Researcher: How does an antibody grip a largely helical patch where acidic side chains crowd around two phenylalanines, a histidine and a couple of arginines? The target is an HPt domain-containing protein from Clostridia: MDLNTILELKGAGVDIEGALRRFSGNSVLYEKFLKKFLTDSTFSQITKAFEGENREDALMATHTLKGVTANLGMDRLFNISSFMVDHIRADRFDEAAGAYPELEKAYKEICRILAND

The starting Fv is: VH: QVQLVQSGAEVKKPGASVKVSCKGSGYTFNRGFLHWVRQAPGQRLEWIGEIDSNEAYPYYNQKFKGRVTLTVDISASTAYMELSSLRSEDTAVYYCARDEYRKDKYNIIWVWGQGTLVTVSS VL: DVVMTQSPLSLPVTPGEPASISCRSSQSLVGYKGKNRLNWYLQKPGQSPQLLIYGASNRASGVPDRFSGSGSGTDFTLKISRVEAEDVGVYYCMQSKQLAYTFGQGTKVEIK

Modeller: All structures and binding effects here are computed, not measured. Numbering is sequential along each chain. Antibody residues are marked heavy or light, and the rest belong to the target. The reference is the best design so far.

Researcher: Heavy Y59 rests against target F83, and heavy D99 forms a salt bridge with target R92. With heavy Y59->H and D99->Y, does the candidate bind more tightly than the reference?

Modeller: No, the prediction is that it probably binds less tightly. Heavy H59 still meets F83 and heavy Y99 lies against R92, but the salt bridge goes, as does heavy N107's contact with R92. Disturbance around that arginine may be the cost, though neither swap is isolated.

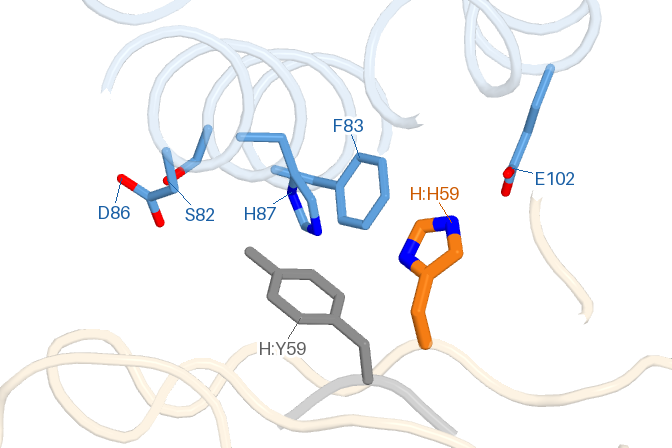
Heavy Y59->H is shown with the old side chain gray, the new one orange, and target S82, F83, D86, H87 and E102 blue. Here and below, any dashes link polar atoms that lie close in one sampled model; the discussion ignores those that don't recur across predictions.

Researcher: Light G31 in CDR-L1 only grazes E53 and D94. Will the target be bound less tightly after light G31->I?

Modeller: Yes, far less tightly in the prediction, with no reliable pose. The loop may need glycine's small size or backbone freedom.

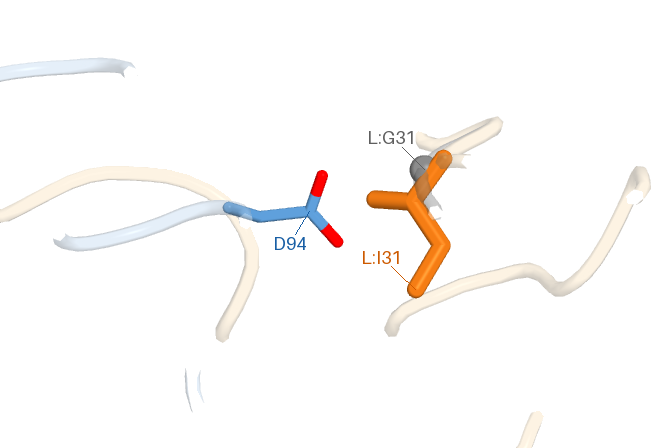
Light G31->I is overlaid on the reference pose beside target D94.

Researcher: Heavy Y59 touches F83, light K97 touches D94, and light Y32 lies against E53 and F93 with a backbone hydrogen bond to D94. Tell me whether heavy Y59->N with light Y32->L and K97->L gains or loses affinity.

Modeller: It loses a great deal of predicted affinity, and its placement is uncertain. Removing two aromatic contacts is a plausible cause, but the swaps cannot be separated.

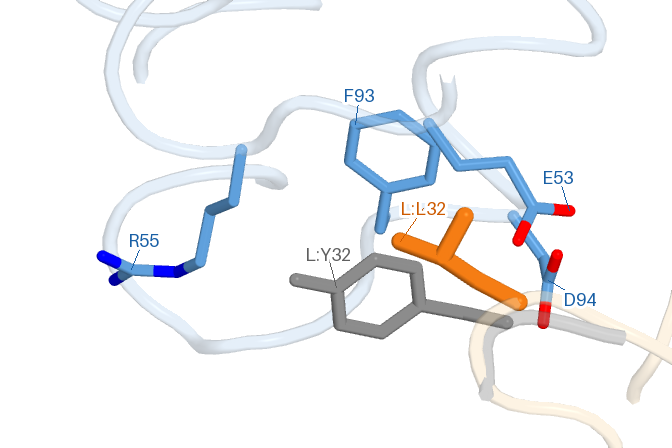
Light Y32->L is overlaid on the reference pose with target E53, R55, F93 and D94.

Researcher: Heavy Y101 in CDR-H3 leans on A90. Does heavy Y101->D improve binding?

Modeller: No, it is predicted to be roughly neutral, so the tyrosine stays. Aspartate finds no lasting partner, which suggests that the ring's contact with A90 is worth little.

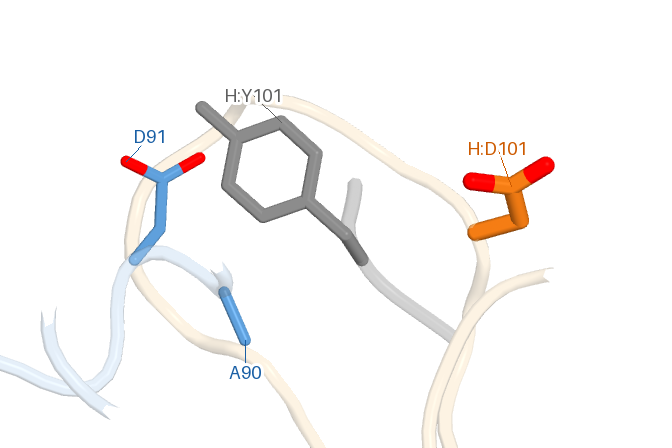
Heavy Y101->D is shown with target A90 and D91.

Researcher: Heavy W110, also in CDR-H3, has no stable contact with the target. Is the effect of heavy W110->G on affinity positive, negative or null?

Modeller: Positive, as modelled, and this candidate becomes the reference. Glycine makes no contact either, but heavy H35 gains a hydrogen bond to R92. Removing the bulky indole may let nearby residues settle differently.

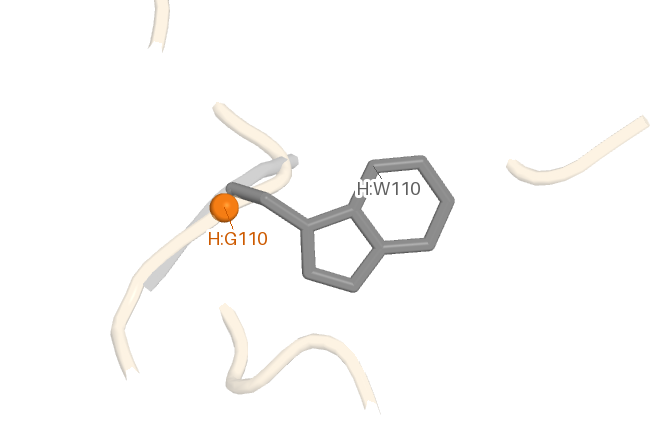
Heavy W110->G is shown with no target residue near enough to draw.

Researcher: Heavy K105 sits against D91, while heavy E55 and D104 have no steady target partners. Does a candidate with heavy E55->I, D104->P and K105->G bind more tightly than the reference?

Modeller: No, predicted binding is far weaker, and no trustworthy pose emerges. Proline restricts the backbone and glycine loosens it, so together they may reshape CDR-H3.

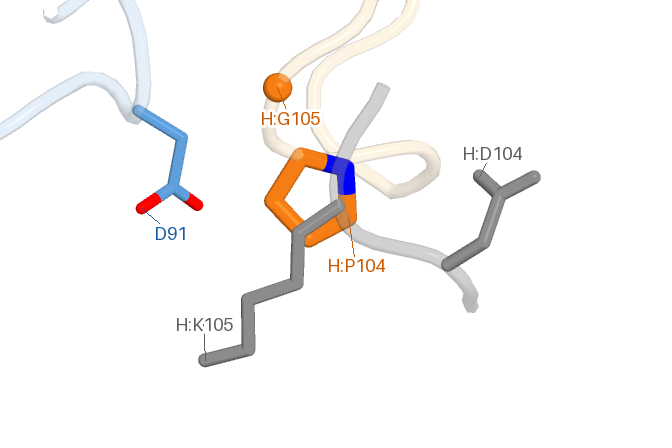
Heavy K105->G and D104->P are overlaid on the reference pose near target D91.

Researcher: Heavy H35 hydrogen-bonds to R92, heavy K105 meets D91, and light K33 brushes E53. Will the target be bound less tightly after heavy H35->W and K105->Y with light K33->S?

Modeller: Yes, the modelled loss is large, with no dependable pose to inspect. Tryptophan may crowd R92, and losing two lysines may weaken attraction to this acidic surface.

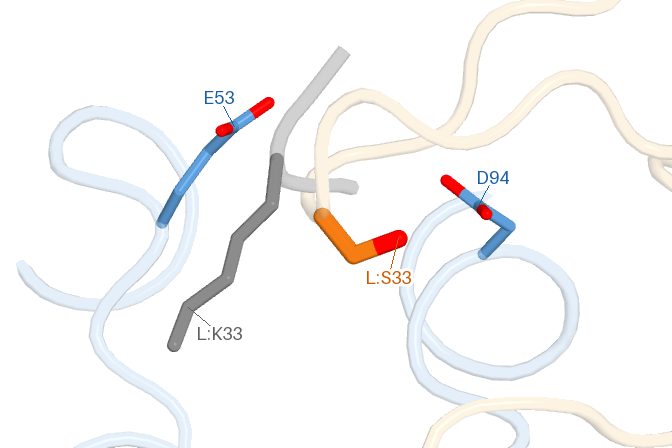
Light K33->S is overlaid on the reference pose with target E53 and D94.

Researcher: Heavy Y59 now touches F83 and H87 and hydrogen-bonds to D86. Light K33 skims E53, and light K97 meets D94. Does combining heavy Y59->Q with light K33->E and K97->S gain or lose affinity?

Modeller: It loses heavily in computed affinity and docks differently. Heavy Q59 touches H63 and hydrogen-bonds to its backbone, light E33 meets F83, and light S97 grazes F78 and N79. Losing the ring while adding negative charge probably disfavors the original fit.

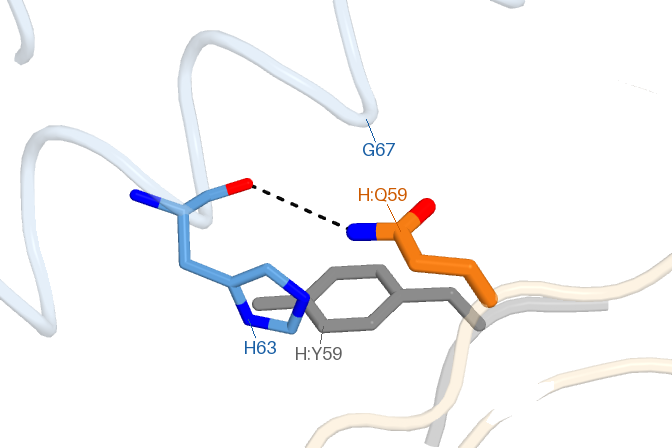
Heavy Y59->Q is shown with target H63 and G67, with the reference overlaid on the candidate's pose.

Researcher: Heavy Y57 just reaches N79, and heavy E55 and Y101 hold no steady contact in this reference. Do heavy E55->I, Y57->F and Y101->R improve binding?

Modeller: Yes, in the prediction, and all three carry forward. Heavy R101 lies against D91 and forms a salt bridge with it, heavy I55 grazes D86, and heavy F57 has no lasting contact. Heavy N107 moves its hydrogen bond from the backbone of A90 to that of D91. Light Y101 replaces heavy H35 in bonding to R92, and light R37 loses a bridge to E95. Better charge matching is a likely reason, though the swaps share the credit.

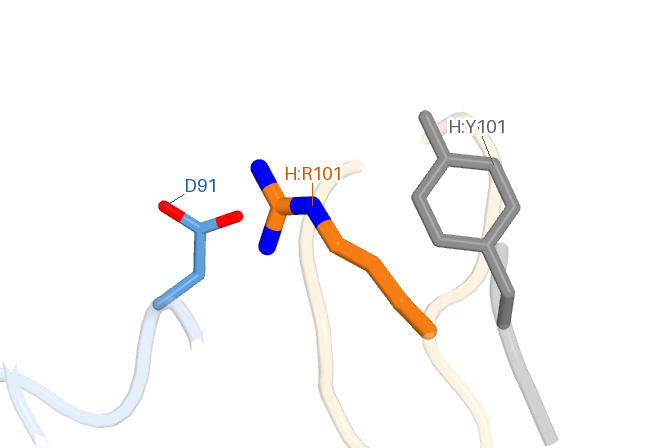
Heavy Y101->R is shown with target D91.

Researcher: Heavy F33 in CDR-H1 covers H87, A90 and R92, and light R37 pairs with D94. Is the effect of heavy F33->L with light R37->S positive, negative or null?

Modeller: Strongly negative for predicted affinity, leaving the pose unresolved. A broad ring and a salt bridge disappear together, and either could matter.

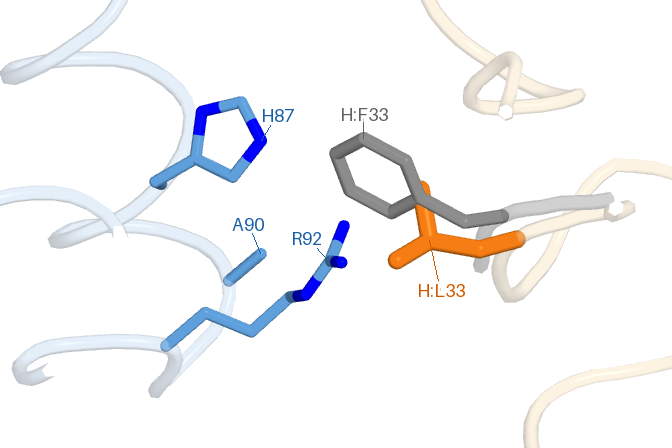
Heavy F33->L is overlaid on the reference pose with target H87, A90 and R92.

Researcher: Heavy H35 now only brushes R92, while heavy R101 bridges to D91. With heavy H35->Q and R101->Y, does the candidate bind more tightly than the reference?

Modeller: No, less tightly, as computed. Heavy Q35 still brushes R92 and heavy N107 gains contact with it, but heavy Y101 hardly reaches D91. The missing salt bridge is the likeliest cause, although the glutamine may contribute.

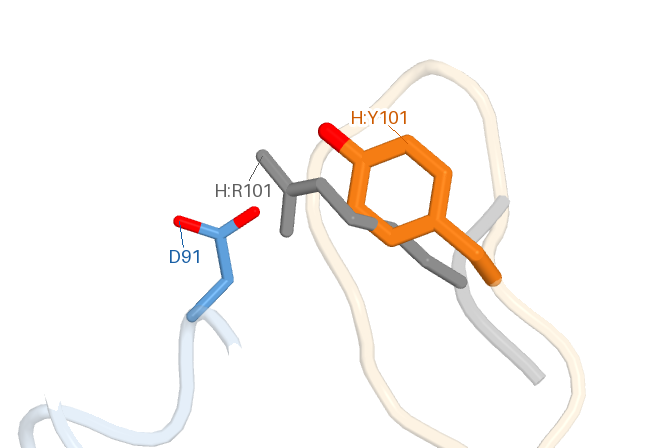
Heavy R101->Y is shown with target D91.

Researcher: Heavy Y59 touches F83, D86 and H87, hydrogen-bonding to D86. Heavy N107 bonds to the D91 backbone, and light Y101 to R92 and E95. Will the target be bound less tightly after heavy Y59->R and N107->F with light Y101->F?

Modeller: Yes, predicted binding drops sharply, with no convincing pose. Neither phenylalanine side chain can make those hydrogen bonds, and arginine may fit poorly where the tyrosine lies.

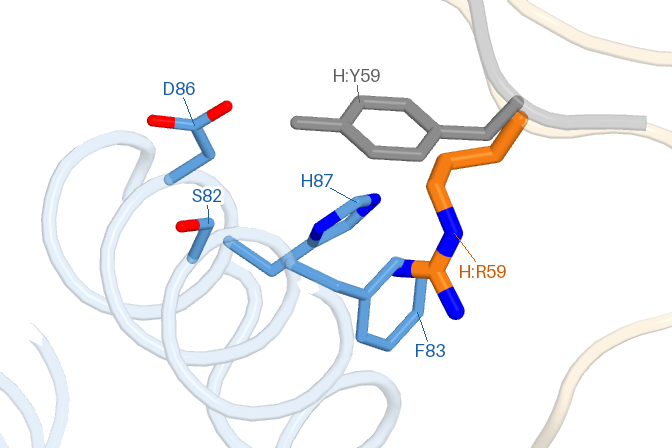
Heavy Y59->R is overlaid on the reference pose with target S82, F83, D86 and H87.

Researcher: Heavy S53 in CDR-H2 makes no sustained contact. Tell me whether heavy S53->L gains or loses affinity.

Modeller: Neither; expected affinity is about the same, and serine stays. Leucine also fails to engage the target, which probably explains the tolerance.

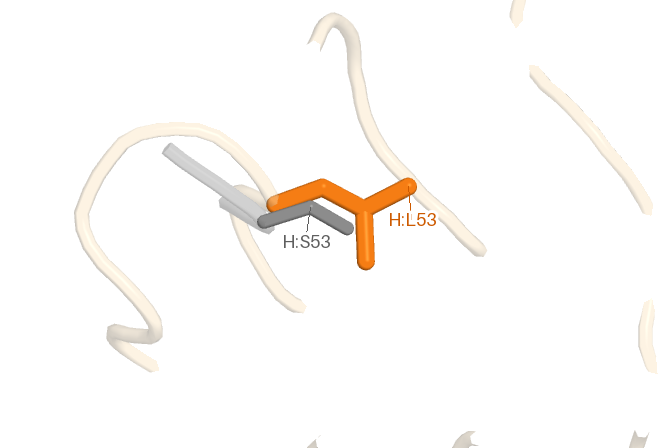
Heavy S53->L is shown with no target residue within drawing range.

Researcher: Light L99 in CDR-L3 nestles against F83 and E95. Does light L99->R improve binding?

Modeller: No, it makes predicted binding much worse, and no pose is dependable. Although E95 offers an opposite charge, the space beside F83 seems to suit a compact hydrophobic side chain.

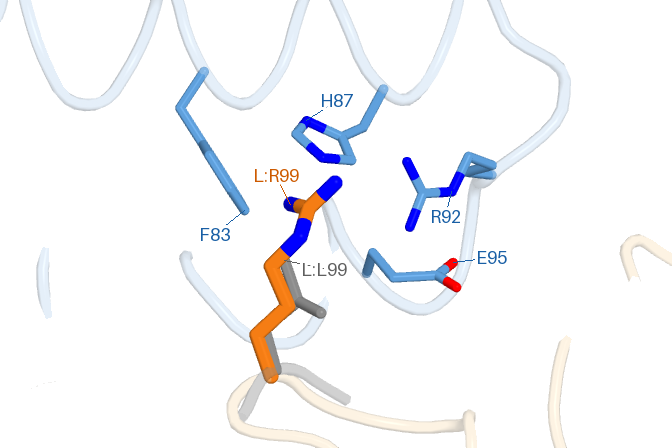
Light L99->R is overlaid on the reference pose with target F83, H87, R92 and E95.

Researcher: Heavy N54 has no regular target partner, and heavy D99 still bridges to R92. Is the effect of heavy N54->K with D99->L positive, negative or null?

Modeller: Positive for computed affinity, making this the reference. Heavy L99 packs against R92, heavy K54 makes no steady contact, and light R37 regains its bridge to E95. Both swaps make the antibody more positive, which may suit this acidic patch. Leucine may also fit better than the earlier tyrosine, but neither appears alone.

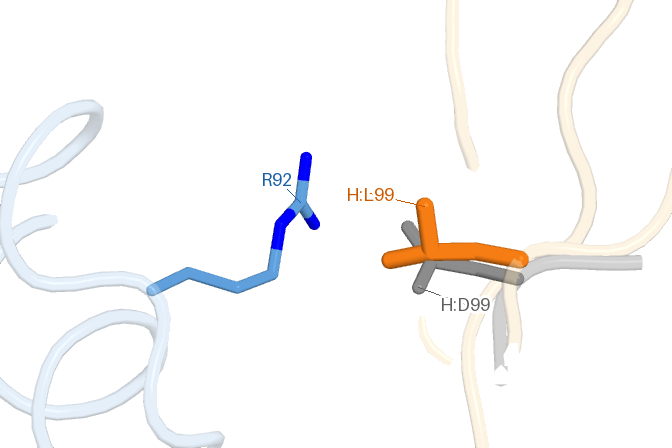
Heavy D99->L is shown with target R92.

Researcher: Heavy D104 still has no firm contact with the target. Does heavy D104->P alone give tighter binding than the reference?

Modeller: No, far weaker in the prediction. Proline makes no contact either, but the pose shifts, parting heavy F33 from A90 and undoing the packing of heavy L99 on R92 and heavy R101 on D91. Proline probably distorts CDR-H3, which could also explain the earlier loss involving this swap.

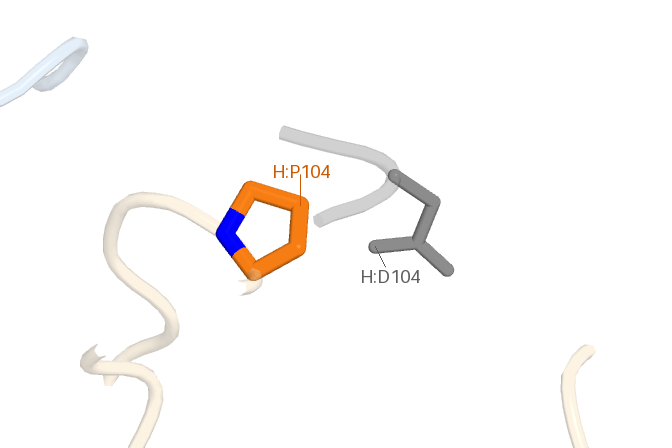
Heavy D104->P is shown with the reference overlaid on the candidate's pose and no target residue close enough to draw.

Researcher: Which design comes out best overall?

Modeller: The one carrying heavy N54->K, E55->I, Y57->F, D99->L, Y101->R and W110->G, with the light chain unchanged. It is predicted to bind far better than the start, with a confidently modelled interface: VH: QVQLVQSGAEVKKPGASVKVSCKGSGYTFNRGFLHWVRQAPGQRLEWIGEIDSKIAFPYYNQKFKGRVTLTVDISASTAYMELSSLRSEDTAVYYCARLERRKDKYNIIGVWGQGTLVTVSS VL: DVVMTQSPLSLPVTPGEPASISCRSSQSLVGYKGKNRLNWYLQKPGQSPQLLIYGASNRASGVPDRFSGSGSGTDFTLKISRVEAEDVGVYYCMQSKQLAYTFGQGTKVEIK

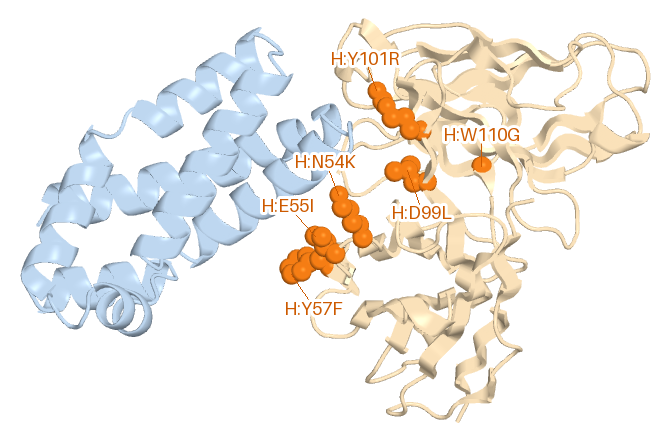
The whole final complex is shown with the target pale blue, the antibody pale orange, and side chains that differ from the start as orange spheres.

Researcher: What does this target want from a binder?

Modeller: The predictions favor aromatic and hydrophobic packing: heavy F33 over H87, A90 and R92, heavy Y59 and light L99 on F83, and light Y32 on E53 and F93. They favor positive side chains at the acids, with heavy R101 at D91, light R37 at D94 and E95, and light K97 beside D94. Polar partners complete the fit, with heavy E50 engaging H87 and R92, heavy N107 the D91 backbone, and light Y101 both R92 and E95. With heavy E50 pairing with R92, leucine can serve at heavy 99. Much of this rests on grouped swaps or modelled contacts alone.

Single swaps give the clearest advice: the predictions favor glycine over tryptophan at heavy 110, and disfavor isoleucine at light 31, arginine at light 99 and proline at heavy 104. Added positive charge appears useful only where packing and loop shape are preserved.